# Tuning a minibinder against an Amycolatopsis anti-anti-sigma factor

The target is an anti-anti-sigma factor from Amycolatopsis: MKDLAPSDHGNDMTCTVMCTAESTVVAVTGSLDGTAAGHLLSRLTEEIALRPRALIVDLTRVSFCSAQCLRSLLVASADAHAVGVPCVNVSDQRAVRRPVSLLELDQLLQVHDNVAAARKWLSVVHNISTTNG

The starting design is a 90-residue minibinder: SRQLRELYELFEAIRSGRVTEADEVDRRLEAIMADLSGIPEDLREELYALRDMLDVLPAYIKRFSPGQRDYYFRVVERQFAKARAAEAAN

Predicted starting complex, target first:
């Protein structure tokens, strides 16, 4: 047992943030179980507060997504929208797409197959919405 | 089953605005789902789907249009119908 490192690895989720002028990508890795929901929402909320031009939540490496974490994604998406930040999600994995489909949340969460597709969609949306800047 | 009845009562409380906070919903769901002993597997699956739908519902109600809310209320009702059918089959 090592006292130098915390032993609270019950949260198997990590986030990596990559910012560009056009978007912020939050890449999530691991299991989005119920214990991860608060951390996920807190991290997305921090990024939304920075008012990026767009927020991409990359769930490609997520192995499991609980209902509590879907709730966190819904909250983050709605909060981003409320402050004018387009927010999209990315996954081609059944771990994320299946629970979204089973709970019929497809109309509320925008999910693209990969980051490139998400960026392409956001560039179209941004181009349309910048006519009066 | 008693779990189905209690889940439906919670759904009505959420839909009517008597329960609005996610943590209260989580606490009530935990209590309702605490003991599923004796419940057949196919009904248990439908109860878990209902739990998950109700778990996301408070965020839904606070943040989405009346039309989107009405849509999802119909989704939840459909899931209750599936659960009742599964219960009747056992």
């Amino acid at each position: 047992m090592k006292d130098l490192a915390p032993s609270d690895h019950g949260n198997d989720m990590t986030c990596t943030v990559m910012c560009t002028a056009e978007s912020t990508v939050v890449a999530v890795t691991g299991s989005l179980d119920g214990t991860a929901a608060g951390h996920l929402l807190s991290r997305l909320t921090e990024e939304i507060a920075l008012r990026p031009r767009a927020l991409i939540v990359d769930l490609t490496r997520v192995s499991f997504c609980s209902a509590q974490c879907l709730r966190s994604l819904l909250v983050a998406s709605a909060d981003a929208h409320a402050v004018g930040v387009p927010c999209v999600n990315v996954s081609d994995q059944r771990a994320v797409r299946r629970p979204v489909s089973l709970l019929e949340l497809d109309q509320l969460l925008q999910v693209h197959d990969n980051v490139a597709a998400a960026r392409k969609w956001l560039s179209v949306v941004h181009n349309i919405s910048t006519t009066n800047g | 089953s008693r779990q189905l009845r209690e889940l439906y009562e919670l759904f009505e409380a959420i839909r009517s605005g008597r329960v609005t906070e996610a943590d209260e919903v989580d606490r009530r769901l935990e209590a309702i789902m605490a003991d599923l002993s004796g419940i057949p597997e196919d009904l248990r699956e439908e109860l878990y789907a209902l739990r998950d739908m109700l778990d996301v519902l408070p965020a839904y109600i606070k943040r989405f249009s009346p039309g989107q809310r009405d849509y999802y209320f119909r989704v939840v009702e459909r899931q209750f119908a599936k659960a009742r059918a599964a219960e009747a089959a056992n």

Every structure and outcome here is a computed prediction, not a laboratory measurement.

## The binder's third and fourth helices and their connecting loop

What does D52Y/Y60Q do in the binder's third helix? The start has no reliable docking position, so its contacts are unknown. Predicted binding is reduced, with no dependable structure to explain why.

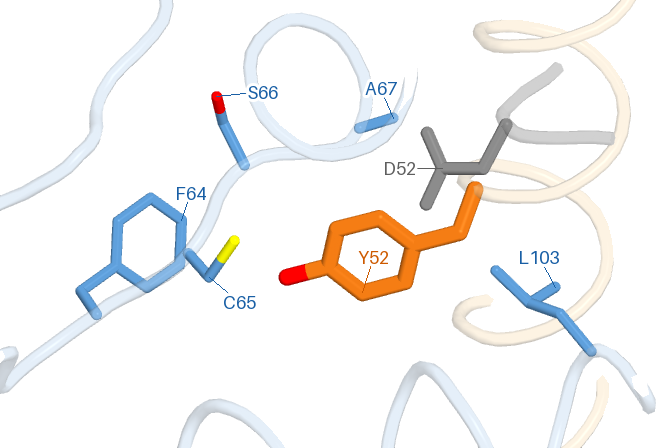
D52Y, with the old side chain gray, the new one orange, and target F64, C65, S66, A67 and L103 blue. Only one of the repeated predictions is pictured each time, with dashes for its possible hydrogen bonds; the description keeps to bonds found in a majority of the models.

How about R63D/F64V, where that helix runs into a loop? This mutant underperforms the start in silico. It reverses a charge and removes an aromatic ring, and either could be responsible.

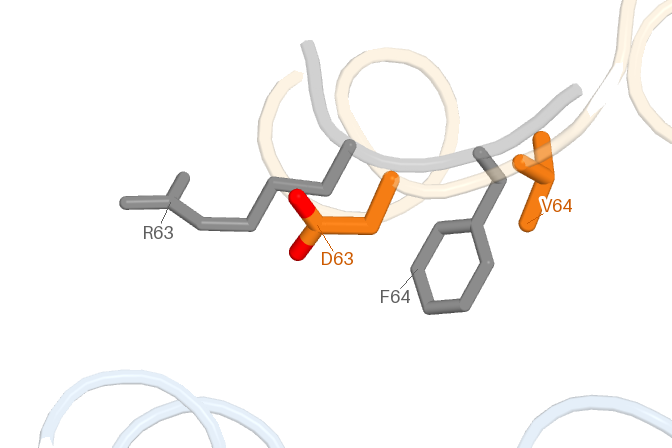
R63D/F64V, with the old binder overlaid on the new pose and no target residue near enough to draw.

Does the fourth helix favor Q68I/V75K? The modelled interaction gets weaker. Docking remains uncertain, and the start is still the running best.

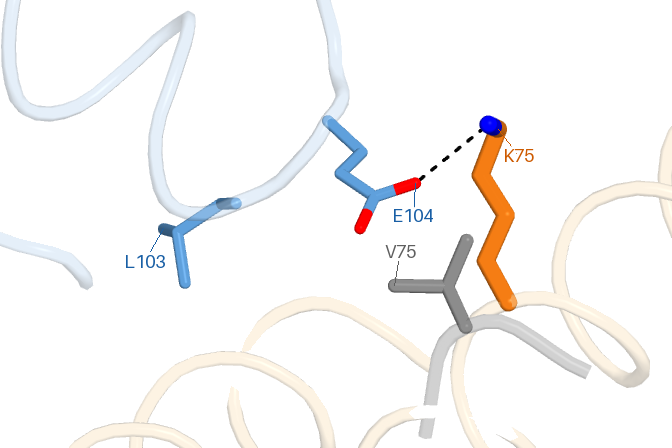
Binder V75K beside target L103 and E104.

What if F64V is paired with Q68Y? Predicted binding is essentially unchanged. The mutant does settle into a pose, but binder V64 finds no consistent partner and Y68 only grazes target Q107. Neither swap is kept.

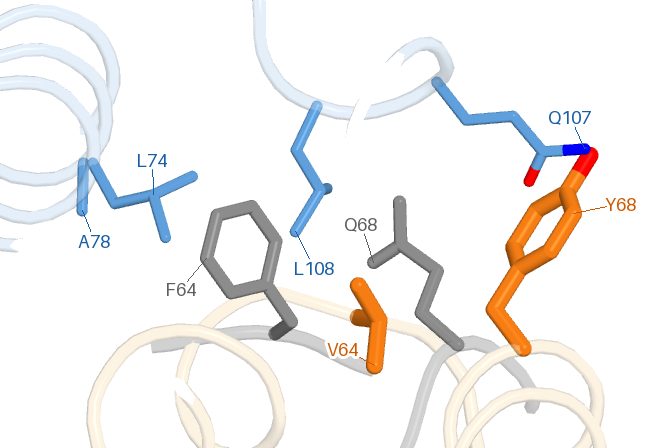
F64V/Q68Y with target L74, A78, Q107 and L108.

And L43Q/F64Y, in the third helix and the loop? Predicted binding is greatly improved, making this the running best. Binder Y64 lies against target L74, A78 and L108 and hydrogen-bonds to the L74 backbone, while binder Q43 has no lasting target contact. The tyrosine may help seat the loop, or the glutamine may act indirectly, so neither earns sole credit.

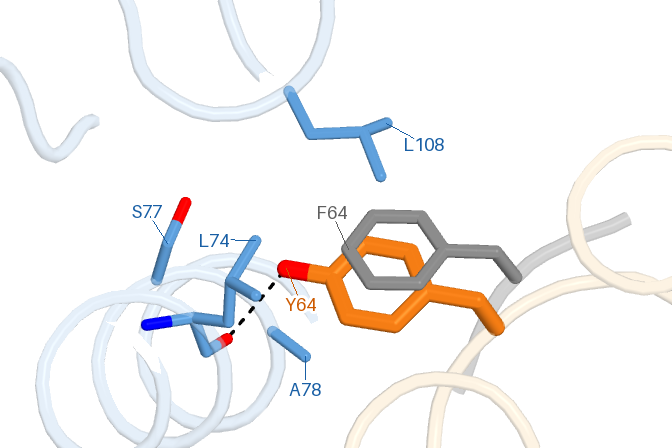
F64Y among target L74, S77, A78 and L108.

## Around target R71 and E104

Do leucines suit the interface in D55L/V75L? Binder D55 touches target A67 and Q68 and forms a salt bridge with R71, while binder V75 rests on target E104. The result is a large predicted loss. Both leucines keep those neighbors, but the bridge disappears, and binder A22, M53 and V56 lose contact with target R71, L103 and A67, respectively. The new shapes may disturb the surrounding fit.

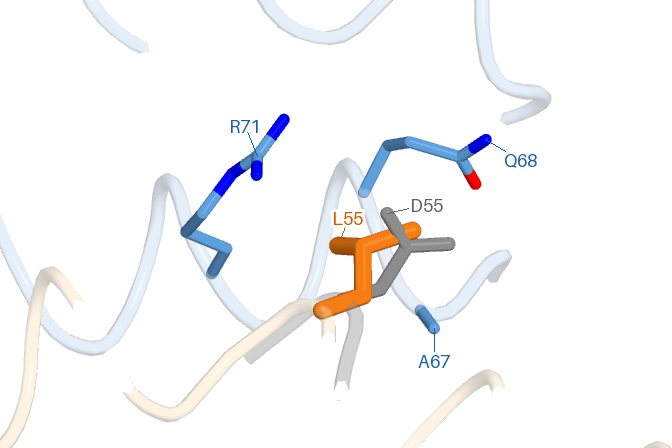
D55L facing target A67, Q68 and R71.

What happens with A22G/R78K? Binder A22, in the second helix, leans on target R71, and binder R78, in the fourth, pairs with target E104. The modelled interaction gets much weaker. G22 scarcely reaches its partner, whereas K78 keeps the salt bridge. Glycine may cost both packing and helix stability, though the lysine could also contribute.

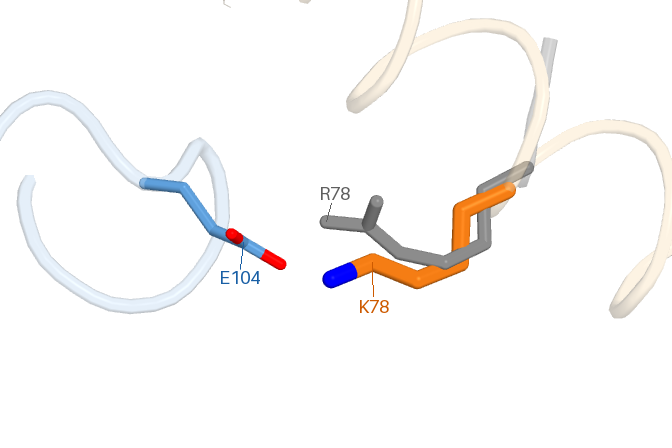
R78K next to target E104.

How does V56S/R63K fare? Binder V56 nestles among target A67, L70, R71, L74 and L105, while binder R63 lies along target V75 and A78 and bridges to D79. The pair is predicted to be very harmful, and reliable docking is lost. Lysine preserves the charge, so the likelier cause is a small, polar serine in a mostly hydrophobic site.

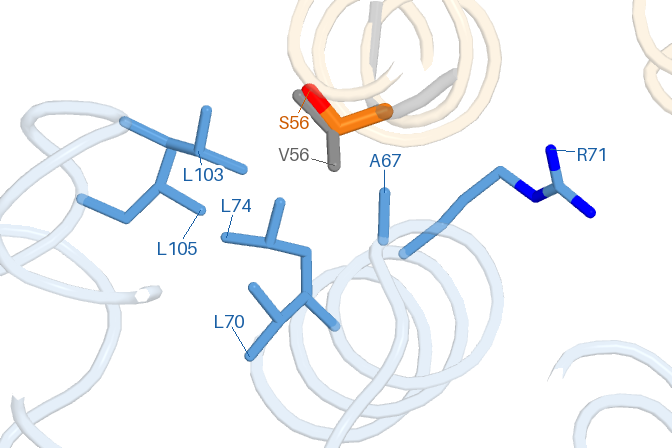
V56S overlaid on the earlier pose, with target A67, L70, R71, L74, L103 and L105.

What about a larger residue there, in M53V/V56Y? Binder M53 touches target L103, one helical turn from V56. Predicted binding is sharply reduced, again without a trustworthy pose. Tyrosine may be too bulky for the valine's niche, and a beta-branched residue at 53 may suit the helix poorly.

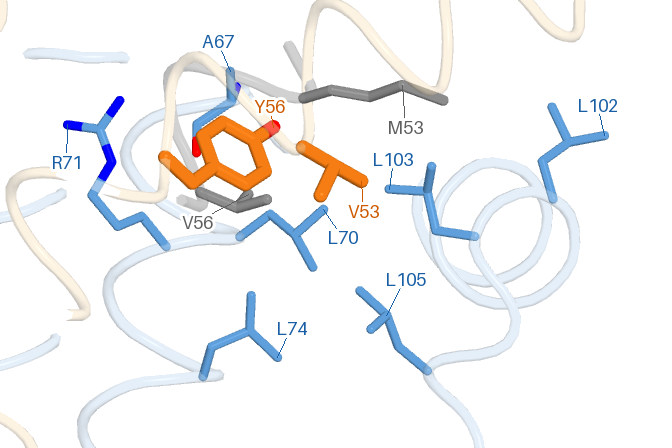
M53V/V56Y with target A67, L70, R71, L74, L102, L103 and L105.

Where does D55E/Y72K lead? Binder D55 pairs with target R71, and binder Y72, in the fourth helix, contacts target L105 and hydrogen-bonds to the L103 backbone. This mutant badly underperforms in silico and has no dependable placement. A charge beside the target's leucines may be costly, as may the longer acid at 55.

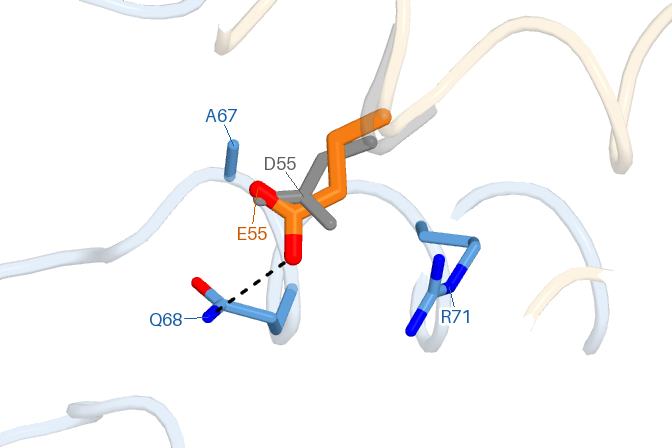
D55E near target A67, Q68 and R71.

## The target's leucine patch and neighboring helix

What does Y60M do alone? Binder Y60 spans target L74, L105 and L108. Predicted binding is reduced. Methionine reaches only L108; binder D55 and V56 also leave target A67, while binder A59 meets target R71. The flexible side chain may let the helix settle less favorably.

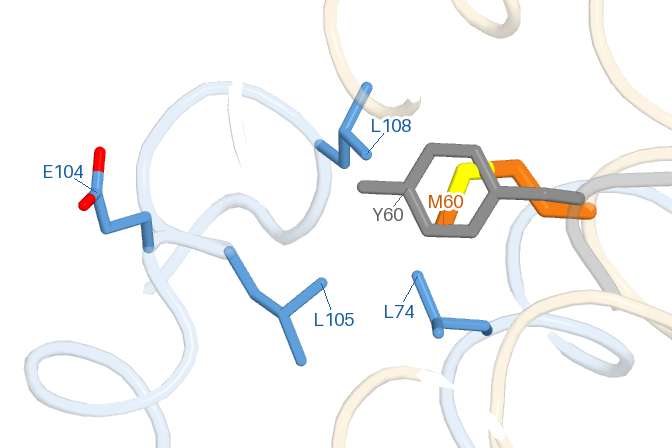
Y60M with target L74, E104, L105 and L108.

Does A49I matter, given that this third-helix alanine only brushes target L103? The swap is predicted to be helpful and joins the running best. Isoleucine only skims target L102 and L103, so the contacts explain little, though it may shield some hydrophobic surface.

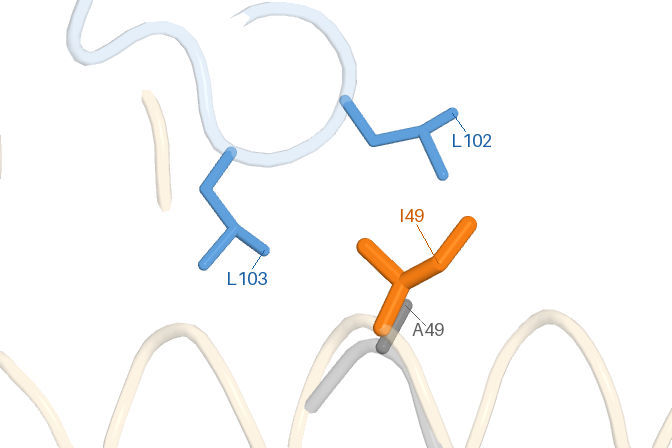
A49I beside target L102 and L103.

What follows from R63E? The binder's arginine lies against target V75 and A78 and forms a salt bridge with D79. The modelled interaction gets far weaker. Glutamate retains the hydrophobic contacts but puts a negative charge close to D79, making repulsion the likely cause.

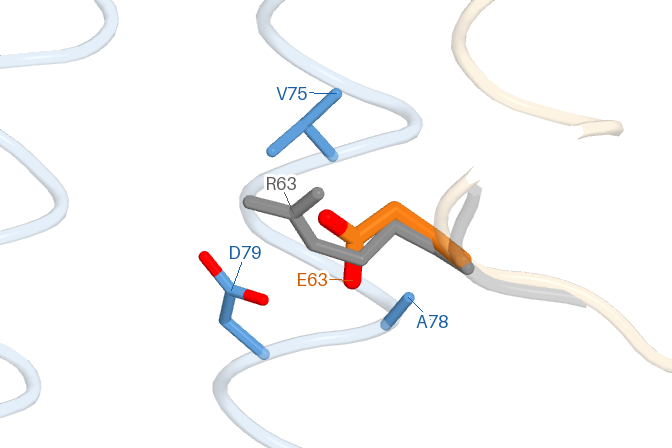
R63E facing target V75, A78 and D79.

How do the beta-branched residues of D55I/Y60V perform? Binder D55 now touches target A67, hydrogen-bonds to Q68 and bridges to R71, while binder Y60 meets target L105 and L108. Together the swaps bring a predicted gain, and both enter the running best.

Binder I55 still rests on target A67 and Q68, and its backbone keeps a hydrogen bond to R71. Binder V60 touches only target L108. Compact hydrophobic side chains may fit well enough to offset the lost salt bridge, but their contributions cannot be separated.

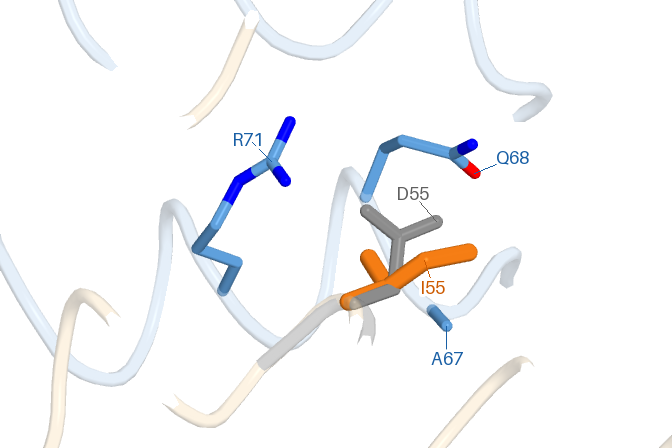
D55I against target A67, Q68 and R71.

## The target's loop and the interface rim

What comes of P58I/Q68D? Binder P58, in the third helix, has no regular target partner, and binder Q68 touches target L108. Predicted binding is about the same, so neither swap stays. I58 reaches target R71, D68 still meets target L108, and packing increases nearby, a reminder that extra contacts need not improve a prediction.

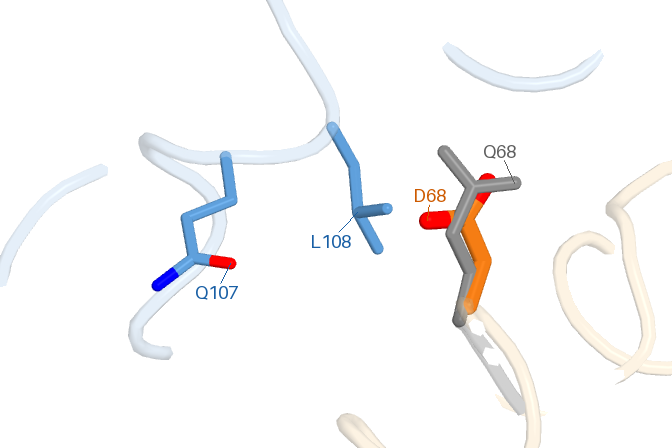
Binder Q68D near target Q107 and L108.

What is the effect of R63H/Y72M? Binder R63 bridges to target D79, and binder Y72 hydrogen-bonds to the backbone of target L103. The pair is predicted to be harmless, but is not carried forward. Both polar links vanish, yet H63 contacts target V75 and A78, and M72 stays on target L105. Binder Y71 may compensate by newly touching target L108 and hydrogen-bonding to the E104 backbone.

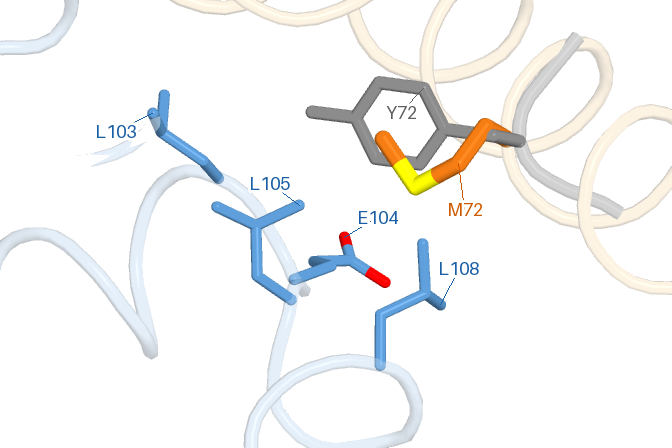
Y72M with target L103, E104, L105 and L108.

Does V75Q make a difference where the binder's valine rests on target E104? The modelled interaction holds about level, and valine stays. Glutamine touches the same residue, as binder Y72 now does, suggesting a site open to polar and nonpolar side chains.

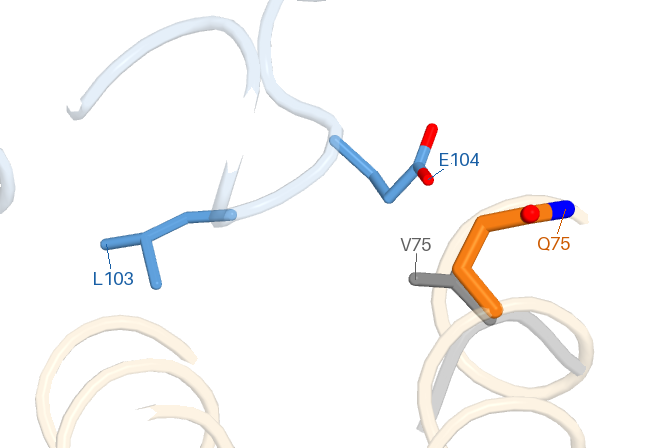
Binder V75Q beside target L103 and E104.

What about D26L, which replaces a second-helix aspartate paired with target R71? It yields no clear predicted gain or loss and is left behind. Leucine contacts target Q68 instead, and binder I55 loses its backbone hydrogen bond to target R71. New packing, including binder V56 on target L70, may balance the lost polar links.

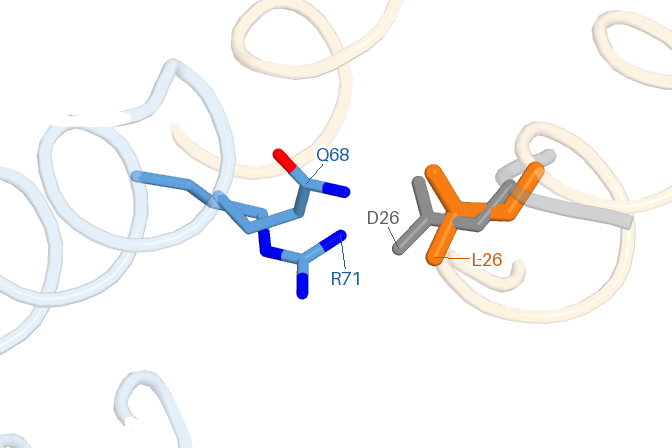
D26L with target Q68 and R71.

How does the binder's loop respond to Y64F? Y64 touches target L74, A78 and L108 and hydrogen-bonds to the L74 backbone. Predicted binding is effectively unchanged, so tyrosine remains. Phenylalanine keeps the packing without the bond, suggesting that the hydroxyl is dispensable in this background.

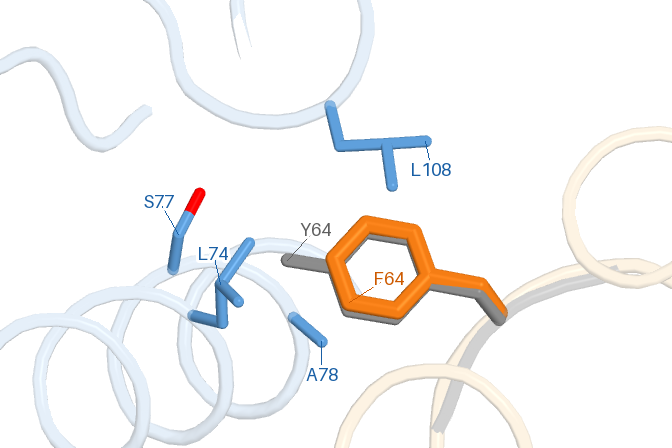
Y64F among target L74, S77, A78 and L108.

## The whole interface

The best design carries L43Q/A49I/D55I/Y60V/F64Y, docks confidently and far outperforms the start in silico: SRQLRELYELFEAIRSGRVTEADEVDRRLEAIMADLSGIPEDQREELYILRDMLIVLPAVIKRYSPGQRDYYFRVVERQFAKARAAEAAN

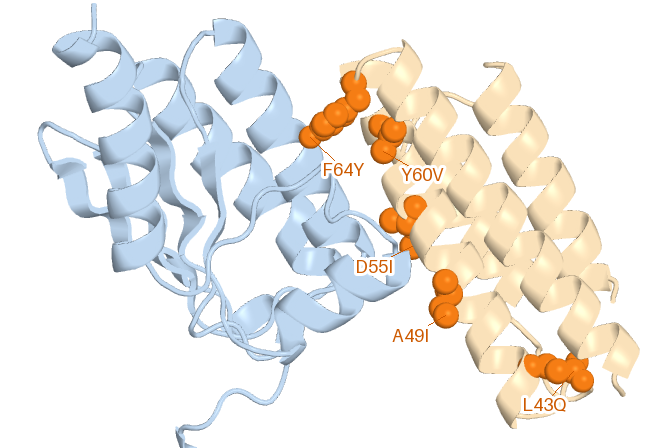
The final complex, with the target pale blue, the binder pale orange and side chains that differ from the start as orange spheres.

The predictions favor a hydrophobic third-helix face: binder V56 against target A67, R71 and L74, flanked by M53 on target L103 and the compact I55/V60 pair. Isoleucine is preferred to alanine at 49. At binder position 64, either tyrosine or phenylalanine covers target L74, A78 and L108.

Around this center, binder A22 and D26 meet target R71, binder R63 pairs with target D79, and binder Y72 and R78 hold target L103 through L105. Several of these polar links appear replaceable by packing, including those from binder positions 26, 63 and 72.

The predictions argue most directly against an acid at binder position 63 and methionine at 60. Paired swaps also cast doubt on serine or tyrosine at 56, glycine at 22, leucine or glutamate at 55, and lysine at 72. Overall, they favor hydrophobic side chains of the appropriate shape at the center and no like charges facing each other at the rim.